The starting design was a helical minibinder of 67 residues, modelled against YjbR protein from Actinomycetes, whose sequence here may represent a single domain. All structures and all effects on binding were computed, and none was measured.

Target: MNIDEVSRAALSLAGVRESSRAGRLKWALDGRLVARQIDDESVVIRTDFAEREQVLRAHPTTFFVPPRFDAHMMVVARLPDADPAAVTAAIHAAWELQRSA

Starting binder: RRRLRRRIRYYYRLYRRYKYEPEGFRIYNKLIELIRREFGVEEEVAEDILGLMGKYSEEKREEFINA

Computed backbone of the complex, before any changes:
């Protein structure tokens, strides 16, 4: 999976806007994080902690939490190693989470 | 500025208690917004600040926020 595929998945969701800062892309609903690029090949995706545990258990080769993000309500995906369906579903869940909040 | 720091302290206590509960996400979002405003930083830096708060004792946490 690549950044263009992440962008396409995020922008398919109602109200999601893409922006750029320092060469890194971000996808937000009303300014609230859905996903953002953290390096050339990795994204963070907004979760609550219950969902984070679920996706880590269900897709342990797609998702991980570096020590830096332990206290953050989010999960990281390394796109070259990722299951595209799992990443797309996580982006959709992030959008639902921000919509309900 | 002291009022905003007091609100951060209040929401941090709520976050610690409720972060694994359904309302925890809303509390997390509010806490991050307050930290962004207090320190004039972007969301990702505010989240790093929250992580640092988790490493201090509750007494030291107040000193960190109020500095």
């Amino acid at each position: 999976m690549n950044i263009d595929e992440v962008s396409r998945a995020a922008l398919s969701l109602a109200g999601v806007r893409e922006s750029s800062r320092a060469g890194r892309l971000k996808w937000a609903l009303d300014g609230r994080l859905v996903a953002r690029q953290i390096d050339d090949e990795s994204v963070v995706i907004r979760t609550d902690f219950a969902e984070r545990e679920q996706v880590l258990r269900a897709h342990p080769t797609t998702f991980f939490v570096p020590p830096r993000f332990d206290a953050h309500m989010m999960v990281v995906a390394r796109l070259p190693d990722a299951d595209p369906a799992a990443v797309t579903a996580a982006i959709h869940a992030a959008w639902e989470l921000q919509r309900s909040a | 500025r002291r009022r905003l720091r007091r609100r951060i302290r209040y929401y941090y206590r709520l976050y610690r208690r409720y972060k694994y509960e359904p309302e925890g996400f809303r509390i997390y979002n509010k806490l991050i917004e307050l930290i962004r405003r207090e320190f004039g930083v972007e969301e990702e830096v505010a989240e790093d600040i929250l992580g640092l708060m988790g490493k201090y004792s509750e007494e030291k946490r107040e000193e960190f926020i109020n500095a």

The binder's Y15, on helix 1, and K19 and Y20, in the following loop, gathered around target F49, with Y15 also hydrogen bonding to the backbone of target A71. On helix 2, F25 lay against target R46, D48, M73, L97, Q98 and A101. Y28 met target H72 and M73, hydrogen bonding to the latter's backbone, and N29 hydrogen bonded to target Q98.

Helix 3 presented acids to a basic patch. Binder E43 formed salt bridges with target K26 and R46, E44 with R36, E47 with R36 and R46, and D48 with R68. The binder's E47 and D48 also contacted target H72. Every replacement below was made in the binder, working from the running best.

Round 1 made the replacement E42Y, at a loop glutamate that grazed target R21. The variant came out level with the starting design in the prediction and was not kept. The tyrosine rested against R21, as aromatic rings often do with arginine, but the added contact brought no evident gain.

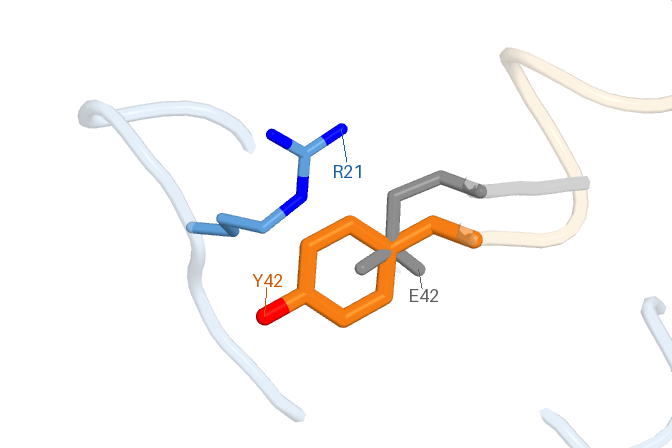
E42Y beside target R21, with the old side chain in gray, the new one in orange and target residues in blue. The close-ups each come from a single predicted structure, whose polar contacts are dashed; the discussion ignores those that don't recur across predictions.

Round 2 tried E38L on helix 2, where the glutamate had no lasting contact with the target. This design outperformed the start in silico and became the running best. The leucine made no steady contact either, and binder Y15 lost its packing against target F49, so the interface did not explain the gain. Leucine may have stabilized the binder's own fold.

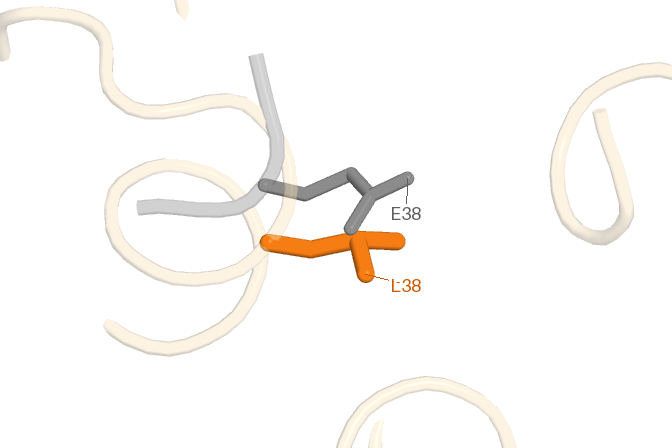
E38L, with no target residue near enough to draw.

In round 3, Y20W enlarged a loop residue that leaned on target F49. By the model, the variant was about as likely to bind as the running best, which stayed. Tryptophan reached target A50 and E53 as well as F49, but covering more surface apparently added little.

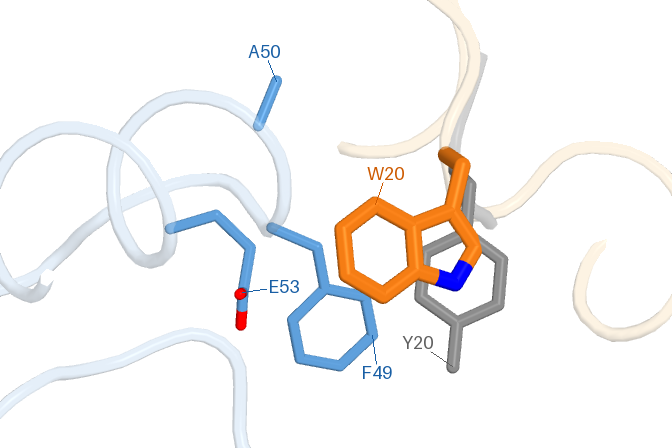
Y20W with target F49, A50 and E53.

Round 4 introduced D48A on helix 3, where the aspartate now only brushed target H72. The design came out far behind in the prediction. Alanine brushed H72 too, so direct contacts did not account for the drop. Losing a negative charge near the target's basic patch was one possible cause.

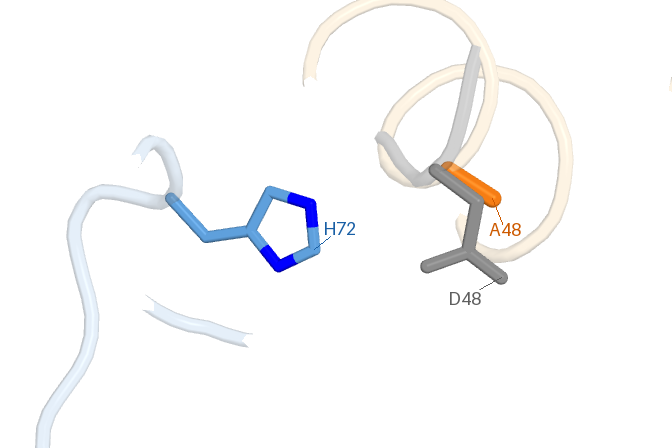
D48A with target H72.

Round 5 combined N29V/Y56L. The helix 2 asparagine lightly touched target Q98 and A101, while the loop tyrosine had no steady partner on the target. The pair was more likely to bind, by the model, and both replacements were carried forward. Neither new residue held a target contact, and binder E43 lost its salt bridge to target K26. The contacts left the gain unexplained, and neither replacement could be credited alone.

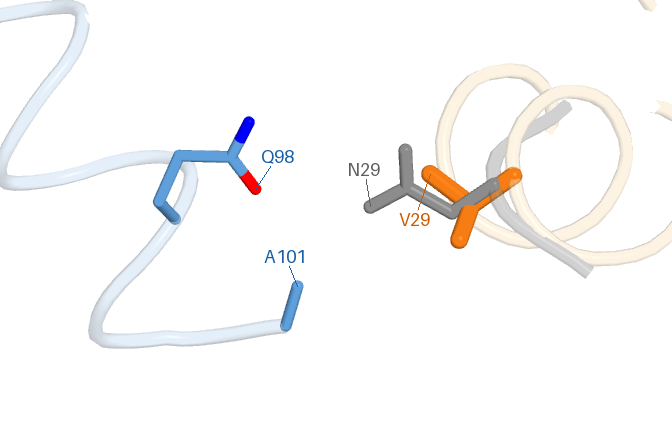
N29V with target Q98 and A101.

In round 6, E33D shortened a helix 2 acid that did not engage the target. It performed about the same in silico and was set aside. The aspartate also stayed out of the interface, and keeping the charge probably made this a mild change.

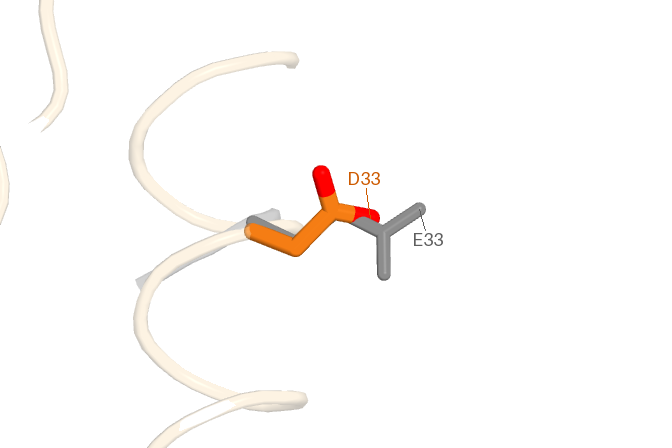
E33D, with no target residue within drawing range.

Round 7 paired K19R/F25P. The lysine had rested on target F49, and the phenylalanine on target R46, D48, M73, L97, Q98 and A101. The variant was far less likely to bind, by the model. It could not be placed on the target with confidence, so no new contacts could be read. Proline removes the aromatic ring and can distort a helix, which made it a plausible suspect, though this round could not separate the two changes.

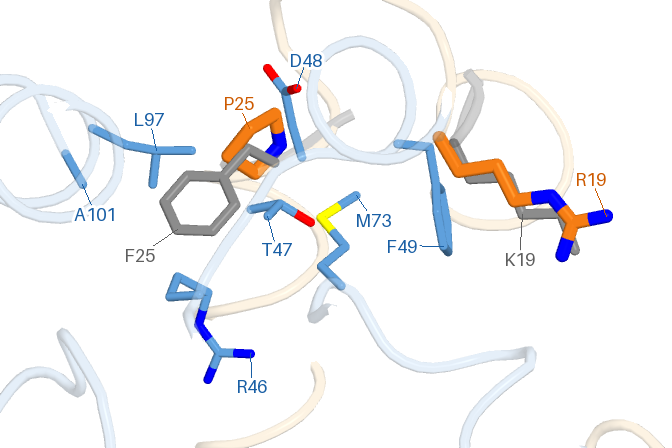
K19R/F25P with target R46, T47, D48, F49, M73, L97 and A101.

Round 8 tested Y15K/E44M. The tyrosine had hydrogen bonded to the backbone of target A71, and the glutamate had lain along target R36 in a salt bridge. This pair underperformed badly in silico, and no reliable binding position emerged. Both changes made the binder more positive, which may have suited the basic target surface poorly.

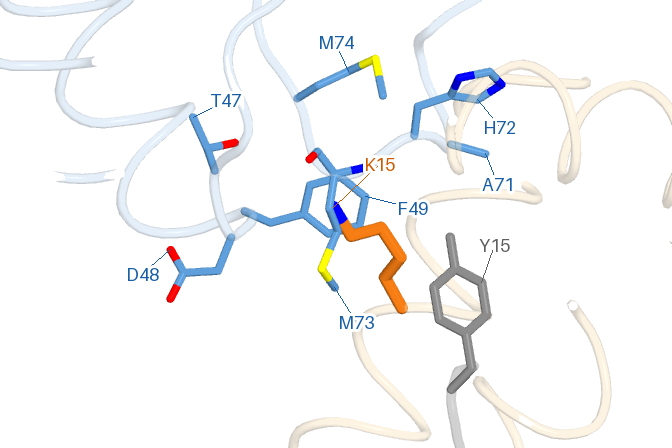
Y15K, with the variant overlaid on the earlier design's pose, near target T47, D48, F49, A71, H72, M73 and M74.

In round 9, E44D shortened the acid paired with target R36. The prediction put it even with the running best, which was retained. Aspartate only skimmed R36, while binder E43 regained its bridge to target K26. A close salt bridge from position 44 thus seemed dispensable, at least with the charge preserved.

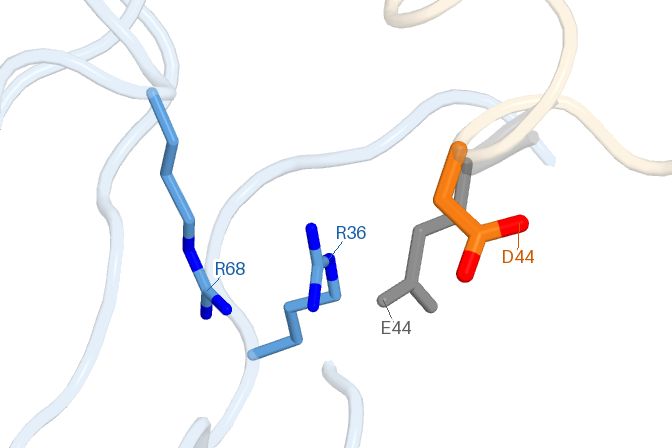
E44D with target R36 and R68.

Round 10 made the replacement F25L, at the ring lying across target R46, D48, M73, L97, Q98 and A101. The design came out behind in the prediction. Leucine kept R46, M73 and L97 but missed the others. Elsewhere, binder E43 and E47 gained bridges to target K26 and R36 respectively, and E47 lost a backbone hydrogen bond with target H72. Leucine was probably too small to cover this broad site.

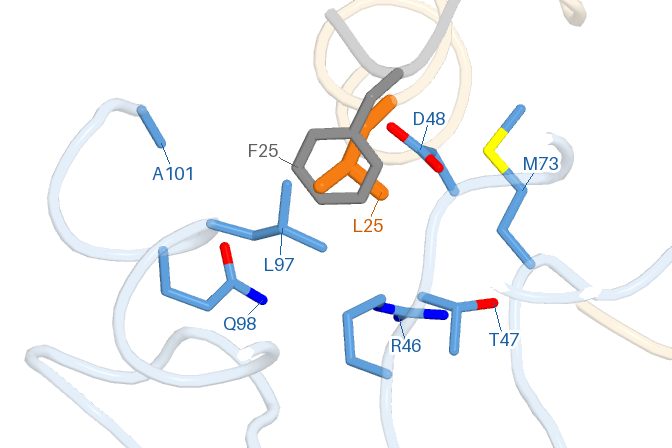
F25L with target R46, T47, D48, M73, L97, Q98 and A101.

Round 11 tried E47V. The glutamate had formed a salt bridge with target R46 and met target H72 through both packing and a backbone hydrogen bond. By the model, binding became much less likely. Valine kept only the packing against H72, and binder Y28 lost its own contact with that histidine. The missing charge pair was a likely cause, perhaps compounded by valine's poor fit in helices.

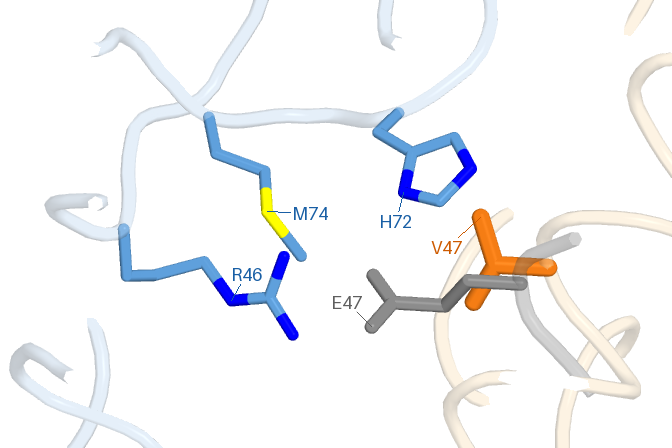
E47V with target R46, H72 and M74.

Round 12 changed two helix 2 aromatics with F25T/Y28F. F25 had filled its broad site, while Y28 had touched target H72 and M73 and hydrogen bonded to the M73 backbone. The variant fell far behind in the prediction. Threonine reached only target L97, and F28 lay against target R46 and M73 without a hydroxyl to make the bond. Either loss could have contributed, though the smaller footprint at position 25 echoed the leucine result.

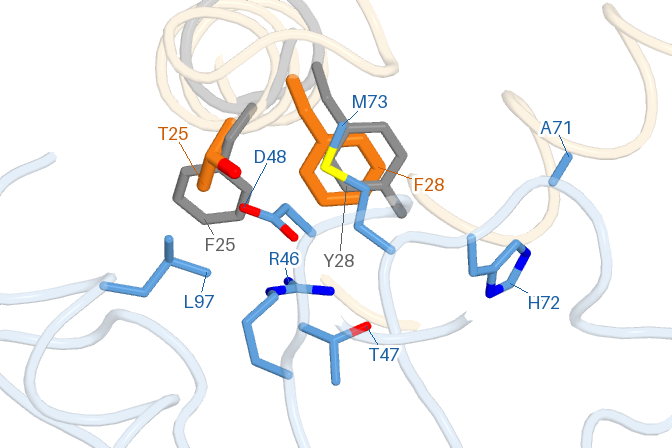
F25T/Y28F with target R46, T47, D48, A71, H72, M73 and L97.

In round 13, F25P alone replaced the ring that stretched from target R46 to A101. It underperformed by a wide margin in silico. Proline touched only target D48, M73 and L97, and new contacts from binder Y28 to target R46 and from E43 to target K26 did not compensate. This replacement was therefore enough for a large predicted loss without K19R, probably through reduced coverage and perhaps helix strain.

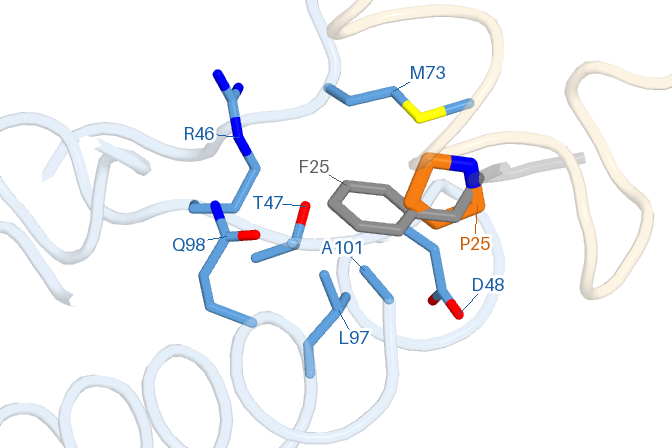
F25P with target R46, T47, D48, M73, L97, Q98 and A101.

Round 14 took E44M by itself, at the acid bridging to target R36. The design was far less likely to bind, by the model. Methionine still lay against R36, but the binder shifted, parting Y15 from target A71, F25 from target A101 and Y28 from target H72. Since aspartate had been tolerated, negative charge seemed to matter here more than close packing.

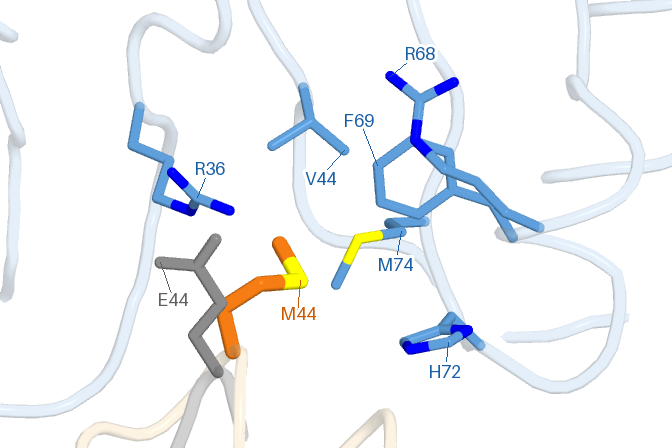
E44M with target R36, V44, R68, F69, H72 and M74.

In round 15, K19A trimmed the loop lysine resting on target F49. The variant underperformed the running best in silico. Alanine still touched F49, so no lost partner explained the result, although lysine's long carbon chain may have covered the ring better.

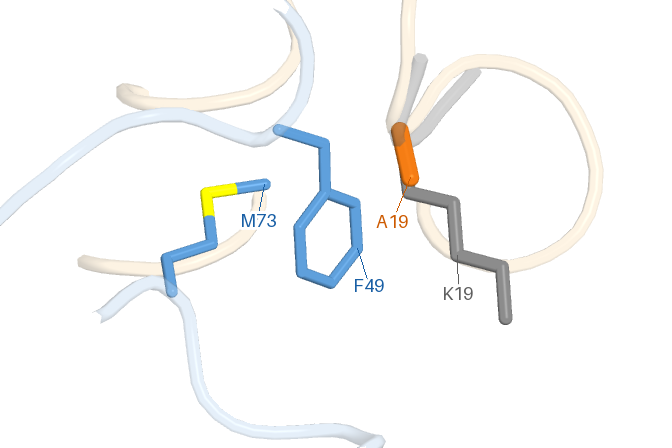
K19A with target F49 and M73.

Round 16 introduced G51A on helix 3, where glycine just grazed target A71. The design came out ahead in the prediction and became the running best. Alanine lightly touched target A71 and H72, and binder E43 gained a bridge to target K26 and a hydrogen bond to the backbone of target L33. Meanwhile the binder lost Y15's bond to A71, F25's contact with M73 and Y28's with H72. Alanine favors helices more than glycine does, and may have steadied the acid-bearing helix.

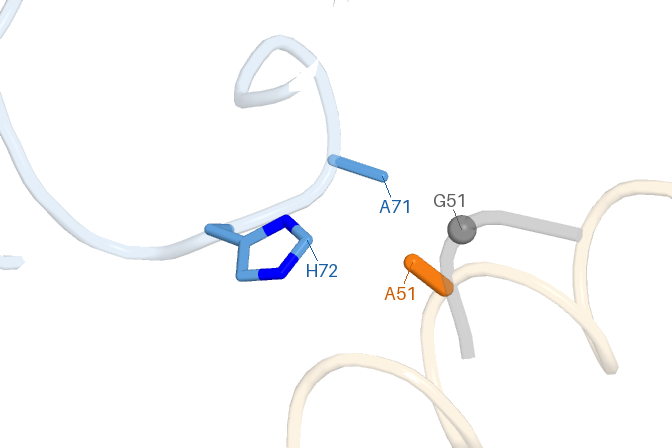
G51A with target A71 and H72.

Round 17 combined E43G/A51G. The glutamate had bridged to target K26 and R46 and bonded to the L33 backbone, while the alanine had brushed target A71 and H72. In silico, this pair underperformed heavily. G43 held no target contact and G51 only grazed A71, although binder F25 regained target M73, and Y28 and E47 regained target H72. The drop exceeded the earlier gain from G51A, suggesting that losing E43 added a cost of its own.

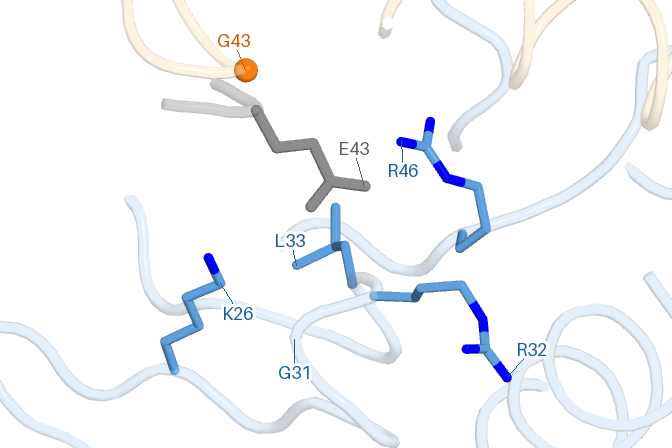
E43G with target K26, G31, R32, L33 and R46.

Round 18 tested R26S on helix 2, where the arginine hydrogen bonded to the backbone of target S100. The model judged it no more or less likely to bind, and it was not adopted. Serine made no steady contact, so that bond apparently contributed little.

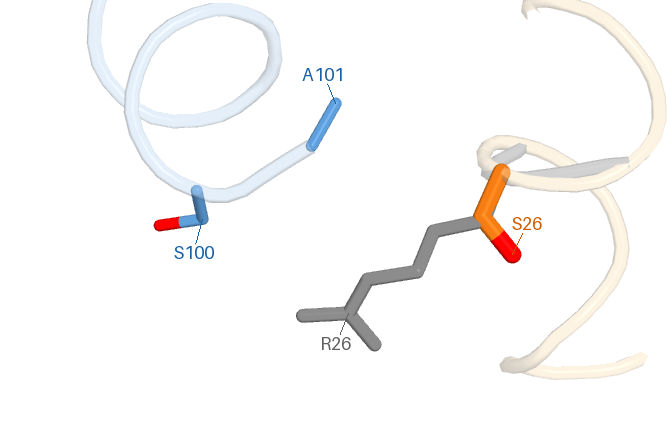
R26S with target S100 and A101.

Round 19 paired Y28W/E43K. The tyrosine had lain against target M73 and bonded to its backbone, and the glutamate had engaged target K26, R46 and L33. The variant came out behind in the prediction. Tryptophan met target R46 and M73 without the hydrogen bond, and lysine only skimmed target G31 and R32. Binder Y15 regained target F49, F25 traded target Q98 for M73, and E44 packed less against target R36. Reversing a charge beside basic residues was a plausible cost, but it could not be separated from the ring change.

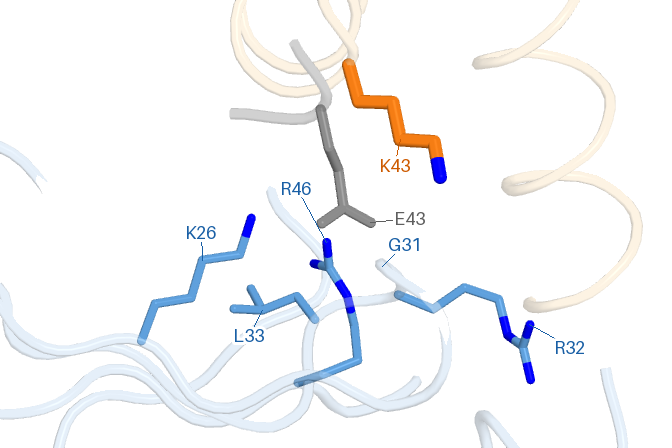
E43K with target K26, G31, R32, L33 and R46.

The best design overall was that of round 16, carrying N29V/E38L/G51A/Y56L. It came out far ahead of the start in the prediction, with a confidently modelled interface.

Final binder: RRRLRRRIRYYYRLYRRYKYEPEGFRIYVKLIELIRRLFGVEEEVAEDILALMGKLSEEKREEFINA

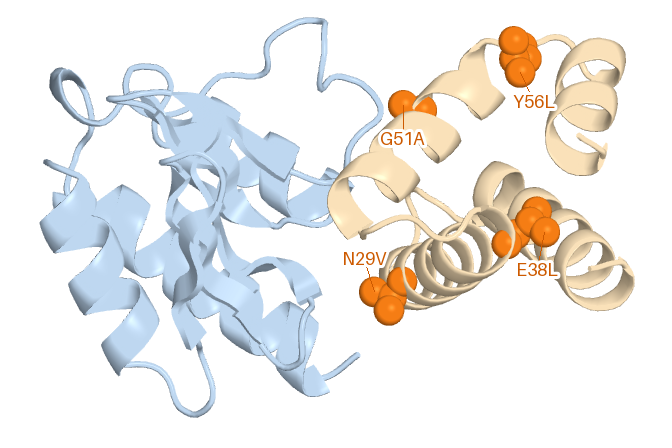
The final complex, with the target in pale blue, the binder in pale orange and side chains that differ from the start as orange spheres.

Against this target, the predictions favored a large aromatic side chain at binder position 25, spanning target R46, D48, L97, Q98 and A101. They also favored an acidic face on helix 3, with E43 toward target K26 and R46, glutamate or aspartate at 44 toward R36, E47 toward R46, and D48 beside H72. Around target F49, they preferred lysine to alanine at binder position 19 and accepted tyrosine or tryptophan at 20. Binder Y28 supplied a hydrogen bond to the target's M73 backbone, though its value was never isolated.

The changes to avoid, by the model, were a smaller residue or proline at position 25 and the removal of negative charge from that face of helix 3. Extra contacts from positions 20 and 42 brought no predicted benefit. The gains came with alanine at 51 and with hydrophobic residues that made no steady target contact, which suggested preserving the aromatic and acidic contacts while refining the fold that holds them.